Designing a minibinder against a Prevotellaceae GIN domain protein

An arginine stands out from a strand of this target, beside a row of small loops rich in glycine and serine. The target is a putative auto-transporter adhesin head GIN domain-containing protein from Prevotellaceae, possibly just one domain of it, and the binder is an 88-residue minibinder with three helices. Every structure and every effect on binding described here comes from computation, not measurement.

Target sequence: MKKIMFLMLTAIVTMTSCKEMKITADSQSPQVTTIRNEVKDFEAIEIYGSVNVVYQQANTYHVSVKAPQSLLKNVETSVSDKRLKIMIKTPNTFFNVGNSDDVTVTVSSPDLVGIFLKGSGDFKCNGHIDTDNMMIDLRGSGDIDLQSLICDNLKVVLSGSGDIDLPNVTARNTNLSLIGSGDIDITQHQVIATRMDLKGSGDIELKAVDCGTIESQVIGSGDINIEGTAQRERHDVKGSGDVYTNKLVLR

Starting binder: MREELEKLQEEIMKFYEKAVDLGDEELIKRFDALLAKLFQLMVFFEMVEPNPDSPNYEEYKEEVEKEYKKLKKMFKELVEKLKEKEKR

In silico complex, binder last:
Amino acid sequence: MKKIMFLMLTAIVTMTSCKEMKITADSQSPQVTTIRNEVKDFEAIEIYGSVNVVYQQANTYHVSVKAPQSLLKNVETSVSDKRLKIMIKTPNTFFNVGNSDDVTVTVSSPDLVGIFLKGSGDFKCNGHIDTDNMMIDLRGSGDIDLQSLICDNLKVVLSGSGDIDLPNVTARNTNLSLIGSGDIDITQHQVIATRMDLKGSGDIELKAVDCGTIESQVIGSGDINIEGTAQRERHDVKGSGDVYTNKLVLR
Amino acid sequence: MREELEKLQEEIMKFYEKAVDLGDEELIKRFDALLAKLFQLMVFFEMVEPNPDSPNYEEYKEEVEKEYKKLKKMFKELVEKLKEKEKR
């Protein structure tokens, strides 16, 4: 226990925490908002570290950064291969997670086909997203919250201990993959085919409204809870986890 | 390094499933902890890799390699424990 905890703490501190990255951010600096002009032509967003992103689908591109003035020059908002990359770019600030709540990037674009969050930050959209395909990939302990999504194909991958909340999805196909101890919550409508793969101790909660086939696999101690209405179901469980379908009506 | 980390994840998941098949709760917990450490290292690697102009880039690259070797050692030890229990 003591040696294992020490190795974890040392790795976190030296790799992903404040100790490895000397704290140079002045949290007493006044918060300012600056518009990042000429940031356009992206259809996906990559977020590194503990940066918070607020998204709205709109007919125009917009990127603005709200942060302490001392950090503004270190917040990267660059586009490559139609992907907007958002991170705090210095070794001294990568690991200062205590001050990362101070950085918020507000983004809008006509289309969004991918959200890639790597770290402990947040991605939030309170509005509606309508697209062809959506890829959501969360690695780490952050949170992704999309209030309303319409697409054809939805793929969700959560690796770690974060949370993904999708309370209003309309799609043709959904594929949910959770590795670790995080949580995926989804309410989906009229989805023809659903695949859920859970490996570890996390949880997937699915509300299905008039869906077709739902297939799931659990390996480990995690749980999948399914409720609502669907046409067919098939589940496989290895270990002490469960797939609960007592509130699911097949028709 | 990206390919190496991804390959390590695939190998860990393969033996995680074997630990679940054995029903050994202690091994399962140790594989869970190993996966958590791997995901933390992957996040750190993805913050370091795209910043070659960072003044501490070489130090961080060395730290990624060092932590990767520690994870591989921990993984090999767990695999040896799993194989001993399969013989029982």
């Amino acid at each position: 226990m003591k040696k294992i905890m020490f190795l974890m703490l040392t790795a976190i501190v030296t790799m992903t925490s404040c100790k490895e990255m000397k704290i140079t951010a002045d949290s007493q600096s006044p918060q300012v908002t600056t518009i990042r002009n000429e940031v356009k032509d992206f259809e996906a967003i990559e977020i590194y570290g503990s940066v918070n992103v607020v998204y709205q689908q709109a007919n125009t591109y917009h990127v603005s950064v709200k942060a302490p003035q001392s950090l503004l020059k270190n917040v990267e908002t660059s586009v490559s291969d139609k992907r907007l990359k958002i991170m705090i770019k210095t070794p001294n600030t990568f690991f200062n997670v205590g001050n990362s709540d101070d950085v918020t990037v507000t983004v809008s674009s006509p289309d969004l086909v991918g959200i890639f969050l790597k770290g402990s930050g947040d991605f939030k959209c309170n509005g509606h997203i309508d697209t062809d395909n959506m890829m959501i990939d969360l690695r780490g302990s952050g949170d992704i919250d999309l209030q309303s999504l319409i697409c054809d194909n939805l793929k969700v991958v959560l690796s770690g201990s974060g949370d993904i909340d999708l309370p209003n999805v309309t799609a043709r196909n959904t594929n949910l993959s959770l590795i670790g101890s995080g949580d995926i919550d989804i309410t989906q409508h009229q989805v023809i085919a659903t695949r859920m793969d859970l490996k570890g101790s996390g949880d997937i909660e699915l509300k299905a409204v008039d869906c077709g086939t739902i297939e799931s696999q659990v390996i480990g101690s995690g749980d999948i809870n399914i409720e609502g209405t669907a046409q067919r179901e098939r589940h496989d469980v290895k270990g002490s986890g469960d797939v609960y379908t007592n509130k699911l009506v097949l028709r | 390094m990206r390919e190496e980390l991804e390959k390590l994840q695939e190998e860990i998941m393969k033996f995680y499933e074997k630990a679940v098949d054995l029903g050994d709760e202690e091994l399962i917990k140790r594989f869970d902890a190993l996966l958590a450490k791997l995901f933390q290292l992957m996040v750190f690697f993805e913050m370091v890799e795209p910043n070659p102009d960072s003044p501490n880039y070489e130090e961080y690259k060395e730290e990624v390699e060092k932590e990767y070797k520690k994870l591989k050692k921990m993984f090999k030890e767990l695999v040896e424990k799993l194989k001993e229990k399969e013989k029982r």

In the starting model, binder helix 1 lays M13, Y16 and V20 along target I179, K199 and I219. On binder helix 2, F39 rests on target S159, G160 and I179, while E46 forms salt bridges with that arginine, R139, and with target K118. Each round makes replacements in the binder and is compared with the baseline, the best design so far.

Problem: What happens with N51Q/K69A, in the loop after helix 2 and in helix 3?

Solution: The pair is expected to help and becomes the baseline. Q51 lies against target M87, K89 and F94, as the shorter asparagine does, and position 69 has no stable contact in either form. Elsewhere, binder E17 gains a salt bridge with target K199. The local contacts offer no clear explanation, and neither replacement can be credited alone.

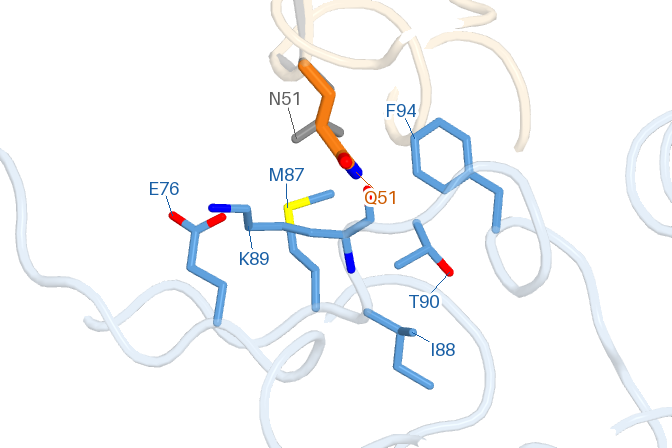
N51Q, with the old side chain in gray, the new one in orange and target residues including M87, K89 and F94 in blue. Only one of the repeated predictions is pictured each time, with dashes for its possible hydrogen bonds; only those that persist from model to model count as bonds in the text.

Problem: How does D32V, on helix 2, fare?

Solution: It is superior by the score and is carried forward. The aspartate hydrogen bonds to target S201, whereas valine only grazes target S181, G200 and S201. Binder Y16 gains hydrogen bonds to the backbone of target G200 and I219, and binder V20 takes over its contact with target G220. Removing a charge beside these uncharged loops may let the helices settle more comfortably.

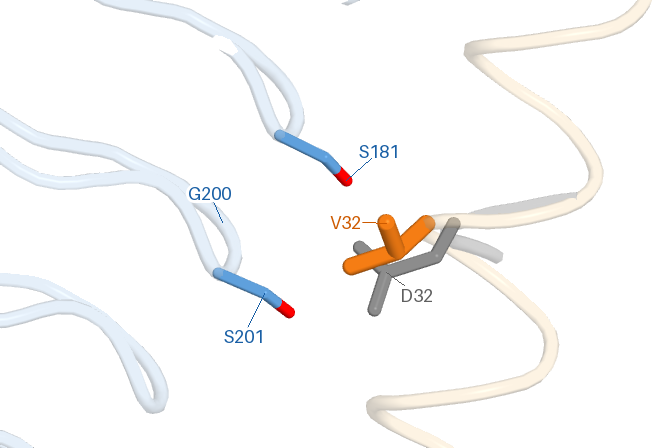
D32V beside target S181, G200 and S201.

Problem: What does A36H/E65R, on helices 2 and 3, do?

Solution: This design is superior by the score, and both replacements stay. Where alanine makes no lasting contact, H36 reaches target G160, G180 and S181 and hydrogen bonds to the S181 backbone. Position 65 stays out of the interface. Glycine-rich loops leave their backbone accessible to a larger side chain, so H36 is the likelier contributor, though it is not tested alone.

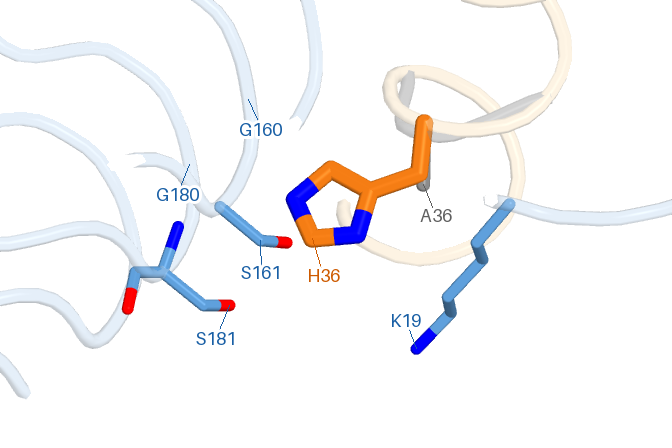
A36H with target G160, S161, G180 and S181.

Problem: How does Y16I/E17W/H36Q/V43M, across helices 1 and 2, compare?

Solution: It is far inferior by the score, so the baseline stands. In the baseline, binder Y16 and H36 hydrogen bond to the target backbone, binder E17 pairs with target K199, and binder V43 sits against target K118 and R139. The variant cannot be placed reliably on the target. Disturbing so much at once may be the cause, but no single replacement can be blamed.

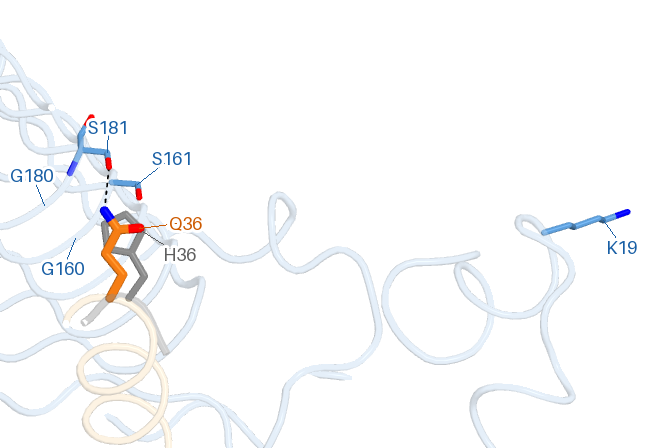
H36Q near target G160, S161, G180 and S181.

Problem: What follows from F44L, on helix 2?

Solution: The result is about level, and F44 is retained. Phenylalanine has no consistent partner in this baseline, while leucine meets target I12. That added hydrophobic contact brings no predicted advantage.

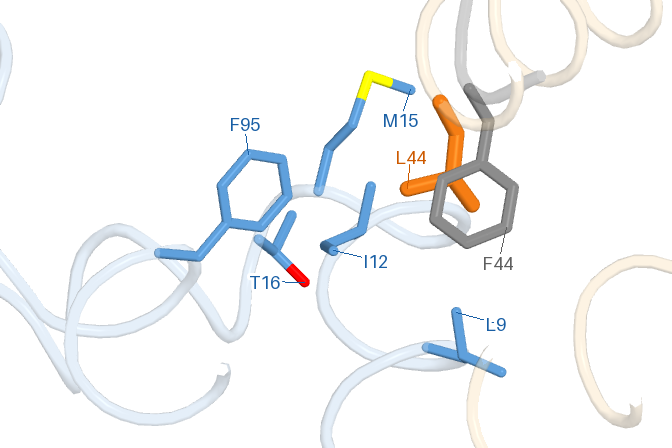
F44L with target I12, M15 and F95.

Problem: What is the effect of Q9M/F44R/E46S/E67P, spread over all three helices?

Solution: The set is expected to hurt badly and is dropped. No dependable model of its complex emerges. In the baseline, binder Q9 only brushes target I179, and binder F44 and E67 lack stable contacts, but E46 forms salt bridges with target K118 and R139. Serine cannot supply that charge, and proline at 67 may break helix 3. Both are plausible causes, which this round cannot separate.

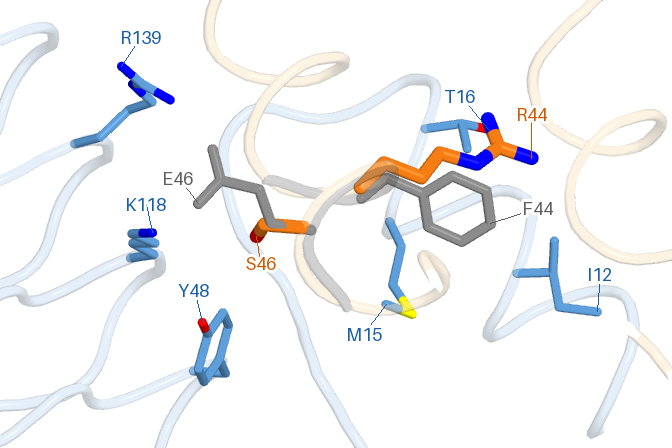
E46S and F44R, with the variant laid onto the earlier design's pose, near target M15, Y48, K118 and R139.

Problem: Where does Y16F/I28Q/Y60N/L82V, also involving every helix, leave the design?

Solution: It comes out superior by the score, and all four replacements enter the baseline. Lacking the tyrosine hydroxyl, F16 gives up the backbone hydrogen bonds but rests its ring on target G200 and I219. Q28 skims target G220 as well as S221, position 60 moves its light touch from target T90 to N92 and T93, and position 82 remains off the interface.

The binder also shifts as a whole. Its V32 now presses on target G180 and its N56 on target P91, while its E17 loses the salt bridge with target K199. The gain may come from this new seating, which cannot be traced to one replacement.

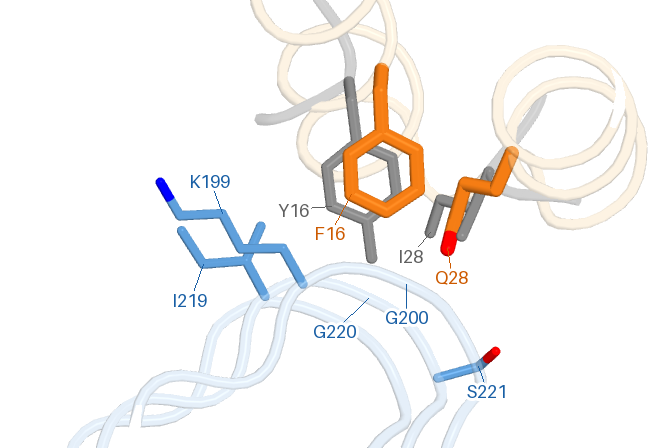
Y16F and I28Q with target G200, I219, G220 and S221.

Problem: How does the design respond to K29F, on helix 2?

Solution: There is no clear change, and K29 stays. Neither side chain holds a contact with the target, so the ring apparently finds nothing to cover. Contacts between binder V20 and target I219, and between binder Q51 and target K89, lapse without evident cost.

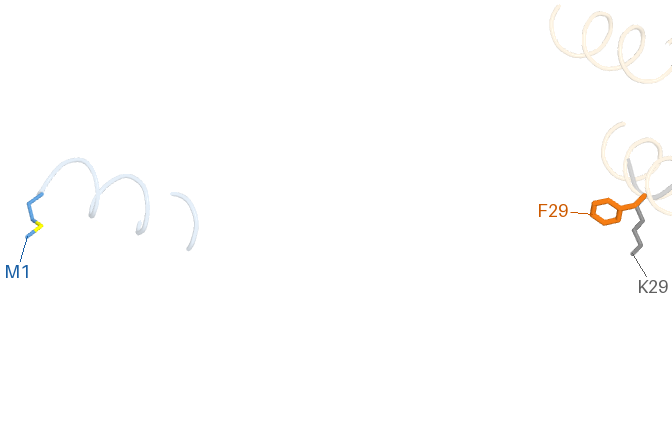
K29F shown with target M1.

Problem: What comes of R30Q/V43I, both on helix 2?

Solution: It roughly ties with the baseline and is not adopted. Position 30 is uninvolved before and after, and I43 leans on target K118 and R139 just as valine does. Binder F39 loses its contact with target I179. The extra carbon at 43 seems to add little.

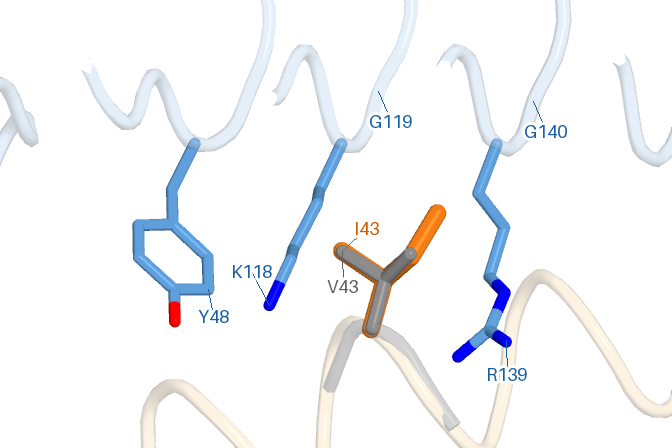
V43I beside target Y48, K118 and R139.

Problem: What does F44R do on its own?

Solution: It is expected neither to help nor to hurt, and F44 remains. In the present baseline the ring lies against target T93 and F94, while arginine only just reaches target F95. That packing therefore looks dispensable. F44R also becomes a less likely cause of the large loss with Q9M/F44R/E46S/E67P, although the baseline has since changed.

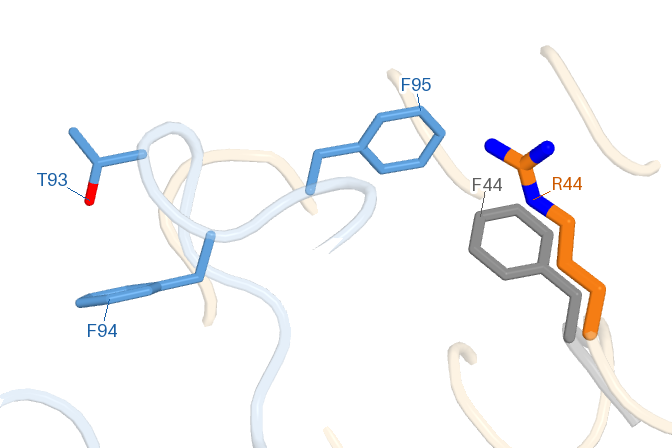
F44R next to target T93, F94 and F95.

Problem: How does M13L/R30Q/H36L/P55E, in helices 1 and 2 and the following loop, turn out?

Solution: By the score it is about equal, and the baseline is unchanged. Position 13 trades target K199 for I179, position 30 still has no partner, and position 55 loses a faint contact with target P91. L36 still covers target G160 but cannot make histidine's hydrogen bonds to the backbone of target G160 and S181. Binder E17 regains its salt bridge with target K199. Either filling the space at 36 matters more than hydrogen bonding, or the other changes offset a loss.

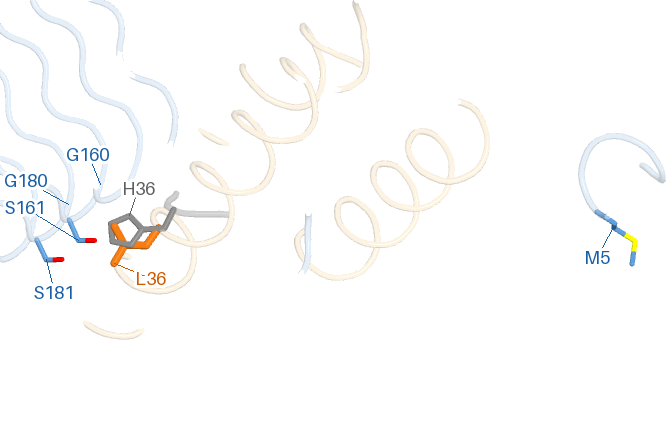
H36L among target G160, S161, G180 and S181.

Problem: What results from R30Q/L71I, on helices 2 and 3?

Solution: The predicted effect is neutral, and neither replacement is kept. Neither position engages the target steadily before or after, which fits the outcome.

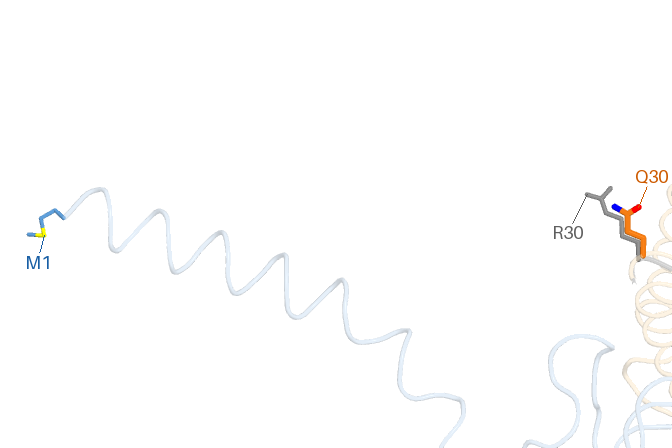
R30Q shown with target M1.

Problem: How does P50L/M74T, at the end of helix 2 and within helix 3, compare?

Solution: These replacements are expected to help, and both are carried forward. Proline scarcely reaches target K85, whereas L50 settles against target Y48 and M87. Position 74 has no stable contact either way. Leucine plausibly suits this hydrophobic patch on the target's strands, and removing proline may also ease the end of the helix, but a contribution from M74T cannot be excluded.

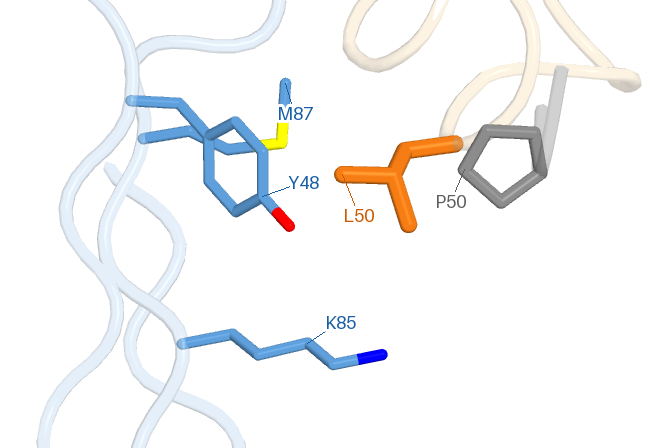
P50L with target Y48, K85 and M87.

Problem: What happens with D21Y, on helix 1?

Solution: The design stays on a par with the baseline, which keeps D21. Aspartate makes only glancing contact with target K238, and tyrosine makes none that lasts. Binder E46 gains a hydrogen bond to target Y48 and binder P55 meets target P91, with no net predicted benefit.

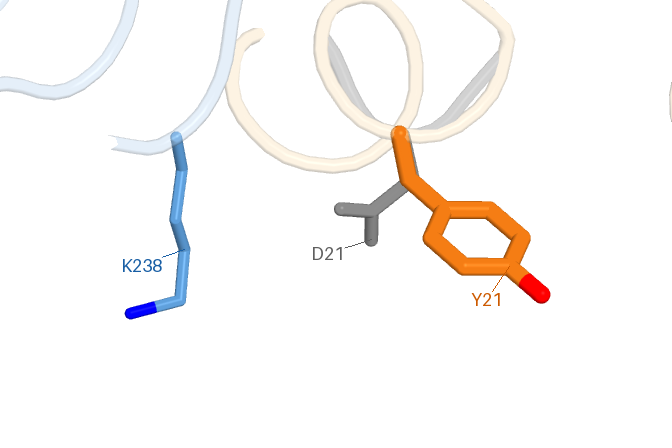
D21Y near target K238.

Problem: What is the outcome of V43W/F44I, at adjacent positions on helix 2?

Solution: It is neither superior nor inferior by the score and is set aside. Valine touches target K118 and R139, while the much larger tryptophan covers target G49, K118 and G119. I44 preserves the contact with target F94. Binder E46 gains a hydrogen bond to target Y48, and binder M47 loses contact with target M87. There appears to be room for bulk at 43, but no reward for it in this pairing.

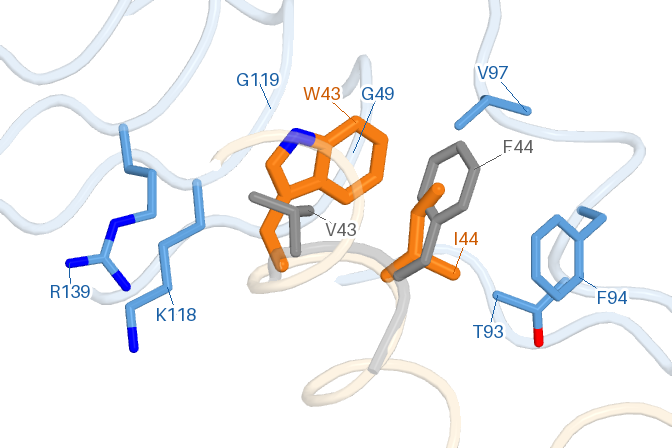
V43W and F44I with target G49, F94, K118, G119 and R139.

The best design overall carries Y16F/I28Q/D32V/A36H/P50L/N51Q/Y60N/E65R/K69A/M74T/L82V. It is far superior to the start by the score, and its interface is predicted with confidence.

Final binder: MREELEKLQEEIMKFFEKAVDLGDEELQKRFVALLHKLFQLMVFFEMVELQPDSPNYEENKEEVRKEYAKLKKTFKELVEKVKEKEKR

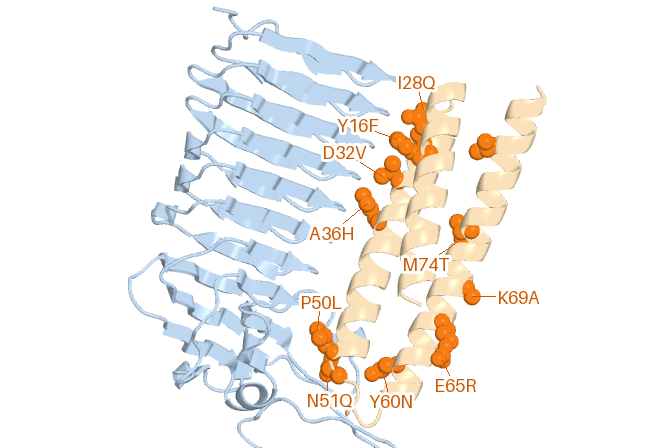
The whole final complex, with the target in pale blue, the binder in pale orange and side chains that differ from the start as orange spheres.

The predictions favor a binder that lays mostly uncharged side chains along the target's glycine and serine loops. These include an aromatic ring at binder position 16 against target G200 and I219, and valine in preference to aspartate at 32. Position 36 seems to want more bulk than alanine, with histidine in the best design and leucine tolerated in combination. Binder M13, V20 and F39 extend this surface, although the last two are never varied.

Further along, the best model pairs an acid at binder position 46 with target K118 and R139, flanked by hydrophobic residues at 42 and 43. Binder M47 and L50 cover target Y48 and M87, while the amides of binder Q51, N56 and N60 hydrogen bond to the target backbone at T90 and P91.

The replacements tried at binder positions 21, 29, 30, 43 and 44 offer no predicted gain. What the predictions argue against, with the caution due to grouped replacements, is changing 16, 17, 36 and 43 all at once, or removing the acid at 46 while putting a proline inside helix 3.